# Mutating a helical minibinder against a Pseudomonas DUF3077 protein

The only phenylalanine in the target sequence, from a DUF3077 domain-containing protein of Pseudomonas, lay in a patch of leucines and isoleucines at the binding site. The starting design, a 94-residue minibinder, covered this patch with its first helix.

Target: MSDVKLNALSATHYYNGDDRAKRIIAVSAALELIASRASSADSVHLEQEFDNLNKYADQIQAAIQQR

Starting binder: SNLSVMEIIEKSIELVIGVLGILAKGEASEEILQEVKDLHADFDALEKEFNEKVDDLPDLERSLAKSLHKQNKRSFMKLFNLAEKRLKAKIAAQ

The two are predicted to dock like this:
Amino acid sequence: MSDVKLNALSATHYYNGDDRAKRIIAVSAALELIASRASSADSVHLEQEFDNLNKYADQIQAAIQQR
Amino acid sequence: SNLSVMEIIEKSIELVIGVLGILAKGEASEEILQEVKDLHADFDALEKEFNEKVDDLPDLERSLAKSLHKQNKRSFMKLFNLAEKRLKAKIAAQ
Repeated sequence: MSDVKLNALSATHYYNGDDRAKRIIAVSAALELIASRASSADSVHLEQEFDNLNKYADQIQAAIQQR
Repeated sequence: SNLSVMEIIEKSIELVIGVLGILAKGEASEEILQEVKDLHADFDALEKEFNEKVDDLPDLERSLAKSLHKQNKRSFMKLFNLAEKRLKAKIAAQ
């Protein structure tokens, strides 16, 4: 069963946004992943996660742009 | 009107990144703990402005903005709660 949250950041949001909006979506997604991991248990990697934020956002955008 | 909804969201992301940076650096002091609390107050102020403006947006833009804000608030609060806890513990151990 899906909830309303699953449809909030759709591909439609990404593709209709300008480059700034696209970057904001990617960075927000990367931060959600980092925050969820940090809060669940493993804080040892936070310096690496912080240093890698832009890389994660780049990877998210690259993955969206692929077929 | 002086800040668009998307600019408010961008500033909210900067606050999330700010808390993460404090956590990643690992330094602790009363000044750093106060900085984390100030970031929380800043986030609350941005949220108030967001709520005043978001409903003026067209449907798709409003949907995106609301989803981003909800996600950013969840991220912020997770990192803020962790940062406050760790800073208090480290300060107490000094």

Binder Ile17, Leu20 and Ala24 met that residue, target Phe50, while the binder's third helix ran along the target from His13 to Ser43. All structures and effects described here were computed, with the modelled interface as the basis for judgment, and none was measured. Each candidate was made from and compared with the parent, meaning the best design up to that point.

## 1. p.Lys66Tyr

The mutation p.Lys66Tyr was expected to help. Neither lysine nor tyrosine at this third-helix position kept a steady contact with the target, and elsewhere binder Arg86 stopped packing against target Ser43. These contacts did not explain the gain. The candidate became the parent, carrying Tyr66 forward.

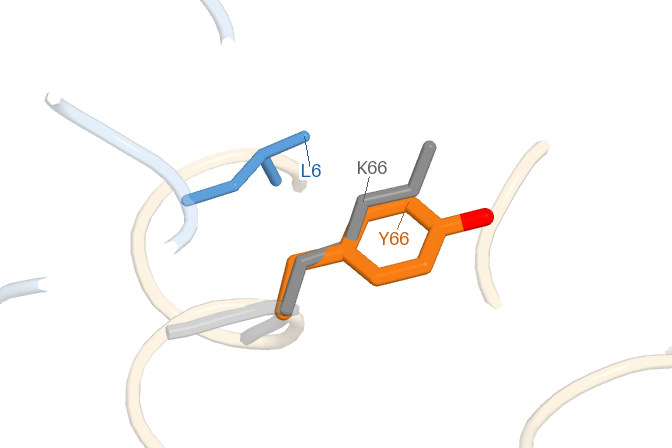
Binder p.Lys66Tyr with target Leu6, showing the old side chain in gray, the new one in orange and target residues in blue. Each close-up shows one of several predicted models, with close polar atoms joined by dashes; the text follows the consensus of the predictions, so the two can differ.

## 2. p.Leu64Ile + p.Lys78Tyr

Together, p.Leu64Ile + p.Lys78Tyr were expected to hurt badly. In the parent's third helix, Leu64 lay against target His13 and Ile25, while Lys78 rested on target Ala35 and Ser39 and hydrogen-bonded to Ser36. The candidate could not be placed reliably on the target. A rigid aromatic ring may have fitted poorly where a flexible lysine had lain, but either mutation could have contributed. Both were discarded.

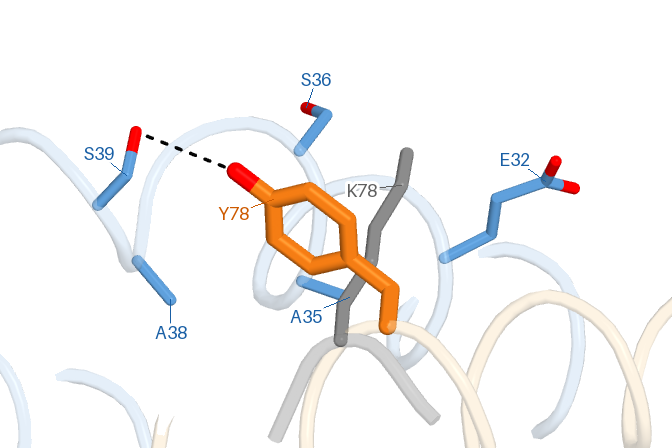
Binder p.Lys78Tyr with target Glu32, Ala35, Ser36, Ala38 and Ser39.

## 3. p.Tyr66Arg + p.Leu79Asn

The pair p.Tyr66Arg + p.Leu79Asn was expected to hurt severely, and no dependable bound arrangement emerged. Binder Tyr66 had lacked a steady target partner, whereas binder Leu79 had covered target Ala35. An alanine methyl group offers an amide nothing to hydrogen-bond with, making Asn79 a plausible culprit. However, position 66 had already mattered without a lasting contact, so it could not be excused. The parent stood.

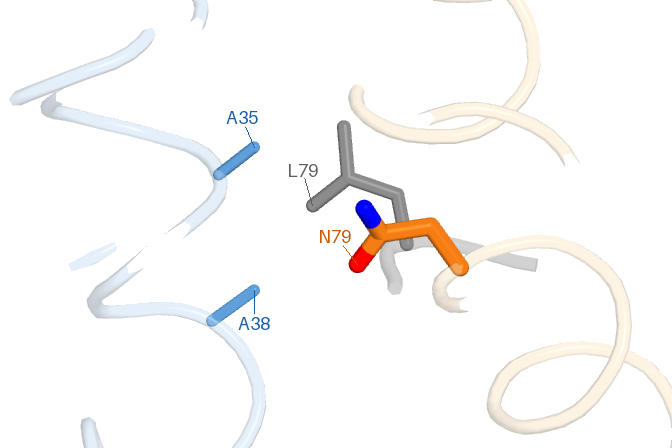
Binder p.Leu79Asn with target Ala35 and Ala38.

## 4. p.Ser63Asp + p.Asn72Tyr

Introducing p.Ser63Asp + p.Asn72Tyr was expected to hurt. Binder Ser63 had hydrogen-bonded to target His13, and binder Asn72 to target Ser28, but each replacement only grazed its partner. Binder Gln71 also gave up its bond to the target Ser28 backbone and packed against that residue instead. The larger side chains probably disturbed the close geometry that hydrogen bonds require, though their separate effects were unknown. Neither was kept.

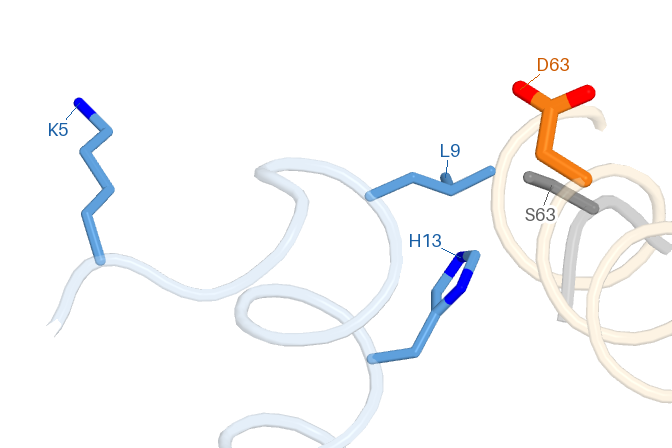
Binder p.Ser63Asp with target Lys5, Leu9 and His13.

## 5. p.Leu64Ile

On its own, p.Leu64Ile was expected to hurt. Isoleucine still touched target His13 but no longer reached Ile25, and a new contact between binder Ile13 and target Ile24 did not compensate. Isoleucine branches closer to the backbone than leucine, so the position apparently needed nonpolar bulk of a particular shape. The penalty was smaller than in candidate 2, suggesting that Tyr78 had added to the damage there. Leu64 stayed.

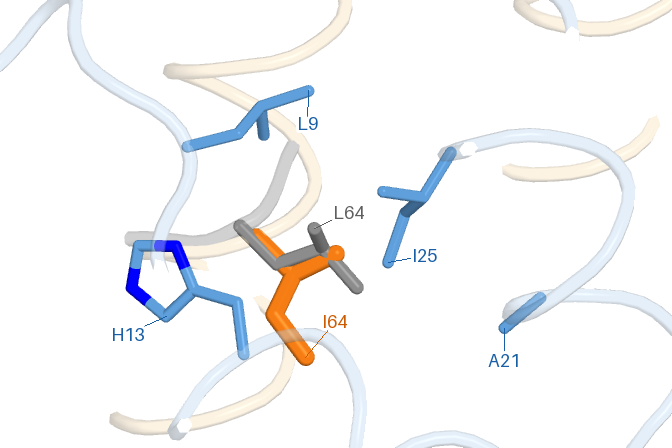
Binder p.Leu64Ile with target Leu9, His13, Ala21 and Ile25.

## 6. p.Leu64Gln + p.Asn72Ser

The combination p.Leu64Gln + p.Asn72Ser was expected to hurt. Binder Gln64 left target His13 and Ile25, hydrogen-bonding to Ser10 and lying against Ser10 and Tyr14. The shorter binder Ser72 lost the bond to target Ser28. Binder Gln71 now packed against Ser28, while binder Leu68 came away from target Ile24. As with isoleucine at 64, losing the Ile25 contact accompanied a poorer result, although the two mutations could not be separated. The parent was retained.

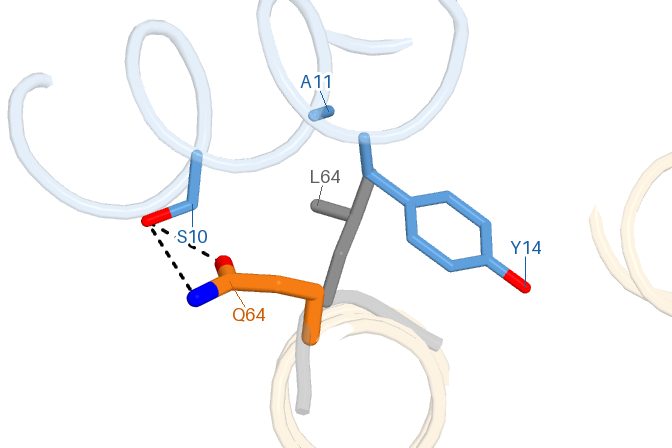
Binder p.Leu64Gln with target Ser10, Ala11 and Tyr14, the old binder superimposed on the new pose.

## 7. p.Lys70Ile + p.Gln71Tyr

With p.Lys70Ile + p.Gln71Tyr, little change was expected. Binder Ile70 settled against target Asn7, which lysine had only brushed. Binder Tyr71 lay against target Leu9 and Glu32 but lacked glutamine's hydrogen bonds to the Ser28 side chain and backbone. The salt bridge from binder Arg74 to target Glu32 also disappeared. Added packing may have roughly offset the lost polar contacts, and the pair was not adopted.

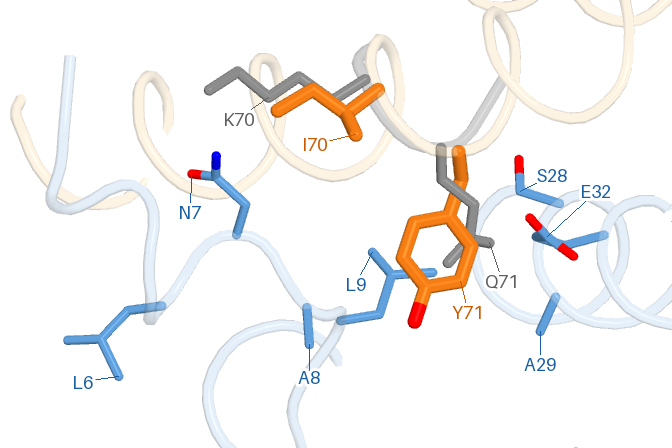
Binder p.Lys70Ile + p.Gln71Tyr with target Leu6, Asn7, Ala8, Leu9, Ser28, Ala29 and Glu32.

## 8. p.Leu57Glu + p.Ser75Thr

The mutations p.Leu57Glu + p.Ser75Thr were expected to help. Binder position 57, in a loop, had no lasting target contact in either form. In the third helix, Ser75 had hydrogen-bonded to the target Glu32 backbone, whereas Thr75 packed against target Leu31. Threonine's extra methyl group plausibly suited that nonpolar neighbor, though its contribution was not isolated.

Other contacts shifted too. Target Leu46 now packed against binder Ala24 in place of Leu23, and target Ser39 gained packing from binder Leu82 and a backbone hydrogen bond from binder Arg86. Binder Gln71 and Lys78 lost their bonds to the target Ser28 and Ser36 side chains, respectively. Both mutations entered the parent.

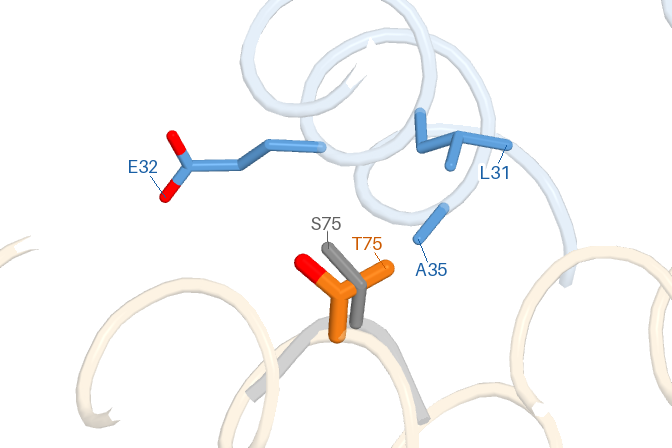
Binder p.Ser75Thr with target Leu31, Glu32 and Ala35.

## 9. p.Leu23Asn

The single mutation p.Leu23Asn was expected to hurt greatly. In the first helix, Leu23 had only skimmed target Ser43 and Leu46. Asn23 packed against Leu46, as did binder Leu20, and binder Lys78 regained its bond to target Ser36. However, binder Leu82 left target Ser39, and binder Arg86 lost its hydrogen bonds to the target backbone at Ser39 and Ala41.

Asparagine is polar and a weaker helix former than leucine, so it may have unsettled this whole end of the interface. A residue with little direct contact could evidently still matter, and Leu23 remained.

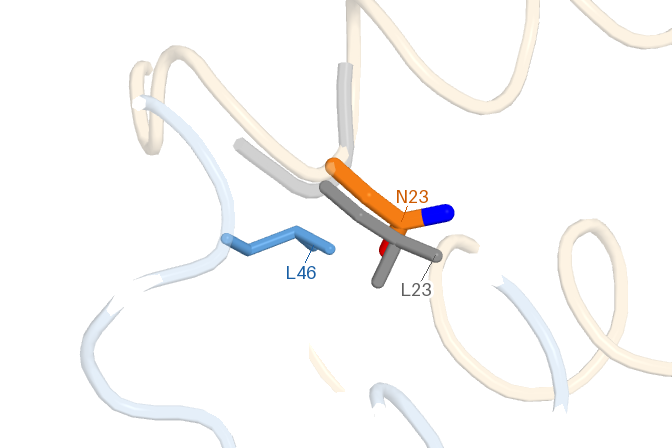
Binder p.Leu23Asn with target Leu46.

## 10. p.Met6Thr + p.Lys78Asp

A large penalty was expected from p.Met6Thr + p.Lys78Asp, which left the binder's placement uncertain. Binder Met6 had reached from the first helix to target Ile24, while binder Lys78 had only lightly touched target Ala35 and Ser36. Threonine may have been too short to replace methionine, and aspartate may have brought an unwelcome negative charge near target Glu32. Neither explanation was tested alone, and both mutations were dropped.

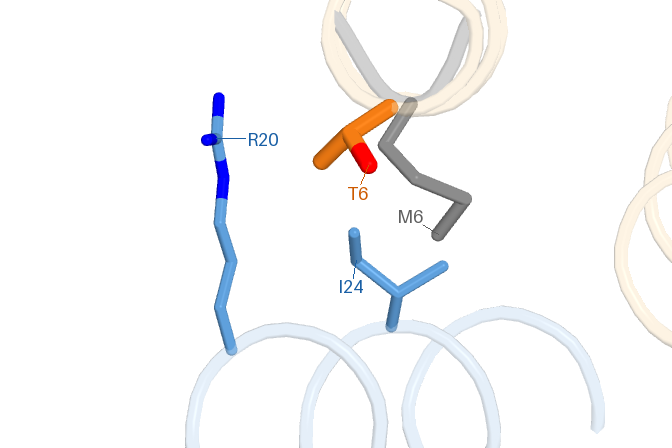
Binder p.Met6Thr with target Arg20 and Ile24, the variant superimposed on the earlier design's pose.

## 11. p.Leu60Val

The mutation p.Leu60Val was expected neither to help nor to hurt appreciably. Leu60, in the binder's third helix, had rested against target Asn16, and the shorter valine made no steady contact. That packing therefore seemed to contribute little, perhaps because a polar amide offers leucine little hydrophobic surface. With no clear gain, the parent kept Leu60.

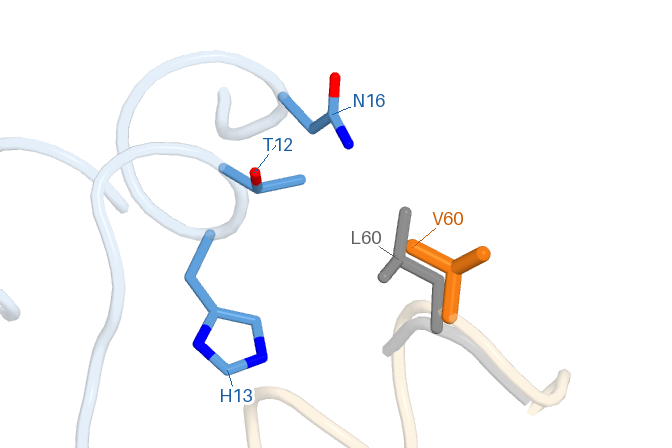
Binder p.Leu60Val with target Thr12, His13 and Asn16.

## 12. p.Leu60Arg + p.Leu79Val

Combining p.Leu60Arg + p.Leu79Val was expected to hurt substantially. Yet binder Arg60 still met target Asn16, binder Val79 still met target Ala35, and binder Lys78 gained a hydrogen bond to target Ser36. The contacts left the loss unexplained. Both candidates that replaced Leu79 had fared badly, hinting that its size and shape mattered, but each carried another mutation. This pair was set aside.

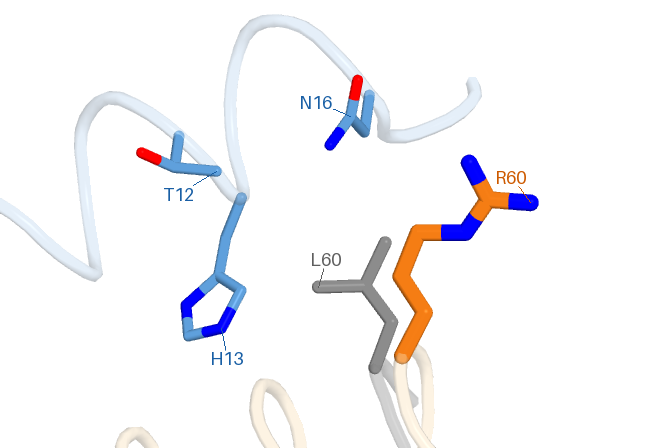
Binder p.Leu60Arg with target Thr12, His13 and Asn16.

## 13. p.Glu7Asp + p.Lys11Leu

In the first helix, p.Glu7Asp + p.Lys11Leu were expected to help. Binder Glu7 had scarcely met target Arg20, whereas Asp7 formed a salt bridge with it, and binder Met6 gained packing against target Ala21. Neither Lys11 nor Leu11 held a steady target contact. The shorter acid may have positioned its charge better, although an indirect benefit from Leu11 remained possible. Both were carried into the new parent.

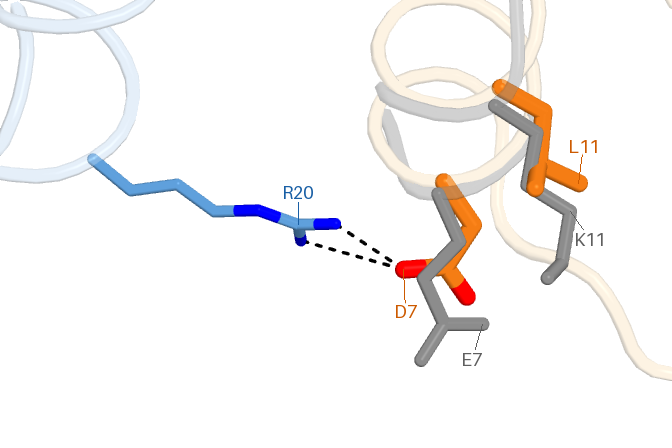
Binder p.Glu7Asp + p.Lys11Leu with target Arg20.

## 14. p.Glu10Gln

For p.Glu10Gln, the expected effect was roughly neutral. Binder Glu10 had formed a salt bridge with target Arg20 and packed against target Ile24. Glutamine, similar in size but uncharged, kept only a hydrogen bond to Arg20. With binder Asp7 available to pair with the arginine, a neutral partner here may have sufficed. The parent was unchanged.

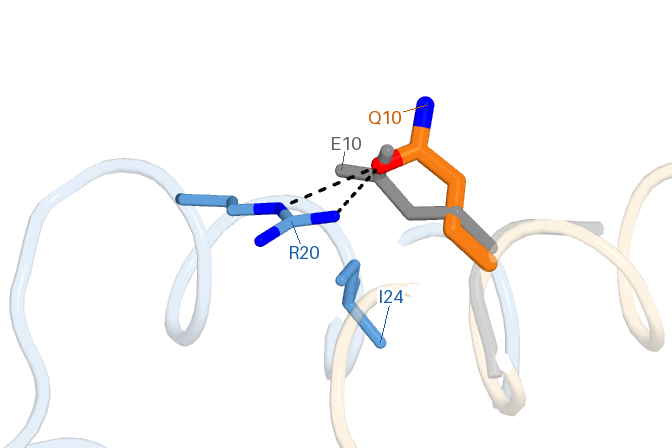
Binder p.Glu10Gln with target Arg20 and Ile24.

## 15. p.Val16Phe + p.Leu60Asn

The candidate bearing p.Val16Phe + p.Leu60Asn was expected to suffer heavily. Binder Phe16 kept valine's contact with target Leu31, but binder Ile17 and Thr75 both lost theirs. Binder Arg86 lost its bond to the target Ser39 backbone, and binder Asn60 no longer reached target Asn16. Since losing that last contact had cost little in candidate 11, crowding by the phenyl ring was the likelier explanation, though unproven. Neither mutation was retained.

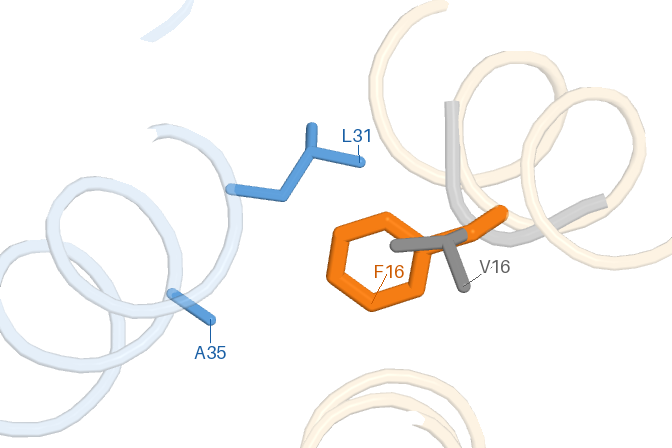
Binder p.Val16Phe with target Leu31 and Ala35.

## 16. p.Asn72Gly + p.Leu82Phe

The pair p.Asn72Gly + p.Leu82Phe was expected to hurt markedly, and it yielded no trustworthy model of the complex. Binder Asn72 had hydrogen-bonded to target Ser28, and binder Leu82 had lain against target Ala38 and Ser39. Glycine has no side chain to make that bond and tends to destabilize helices, while phenylalanine may have been too bulky for the close fit. The blame could not be divided, and the parent stood.

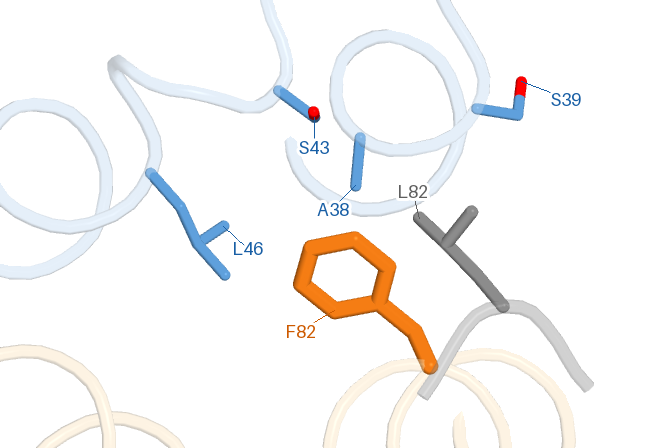
Binder p.Leu82Phe with target Ala38, Ser39, Ser43 and Leu46.

## The resulting design

The best design was candidate 13, carrying p.Glu7Asp + p.Lys11Leu + p.Leu57Glu + p.Lys66Tyr + p.Ser75Thr. It was predicted to be far better than the start, and its interface was modelled with confidence.

Final binder: SNLSVMDIIELSIELVIGVLGILAKGEASEEILQEVKDLHADFDALEKEFNEKVDDEPDLERSLAYSLHKQNKRTFMKLFNLAEKRLKAKIAAQ

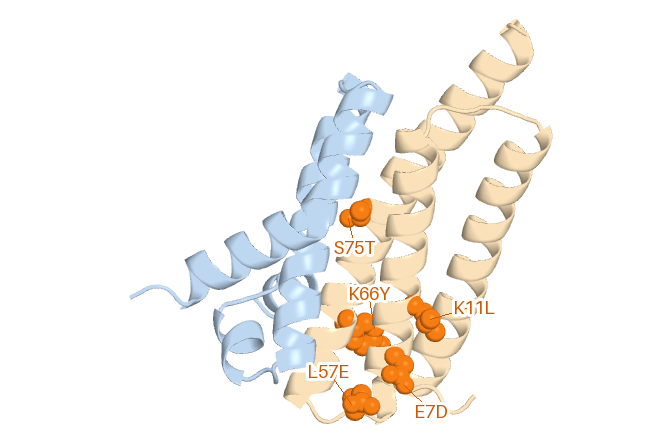
The whole final complex, with the target pale blue, the binder pale orange and side chains that differ from the start as orange spheres.

## What the predictions favored

The predictions favored close nonpolar packing along both contacting helices. In the first, Met6 covered target Ala21 and Ile24, while Val16, Ile17, Leu20 and Ala24 covered the patch of target Leu31, Ile34, Leu46, Phe50 and Leu53. In the third, Leu64 and Leu68 met target Ile25, Thr75 met Leu31, and Leu79 and Leu82 met Ala35 and Ala38. Single mutations supported leucine specifically at binder positions 23 and 64, whereas position 60 tolerated valine.

The favored polar contacts were binder Asp7 and Glu10 with target Arg20, although glutamine served about as well at 10, and binder Ser63 with target His13. Binder Gln71 and Asn72 supplied hydrogen bonds around target Ser28 and Glu32, and binder Arg86 bonded to the target backbone at Ser39 and Ala41. Binder Leu11, Glu57 and Tyr66 were retained without steady contacts, and only Tyr66 was shown to help alone.

The clearest things to avoid were asparagine at binder position 23 and isoleucine at 64. With less certainty, because the mutations came in pairs, the predictions also disfavored aromatic rings at binder positions 16, 78 and 82, threonine at 6, aspartate at 63 or 78, and the replacements tried for Asn72 and Leu79.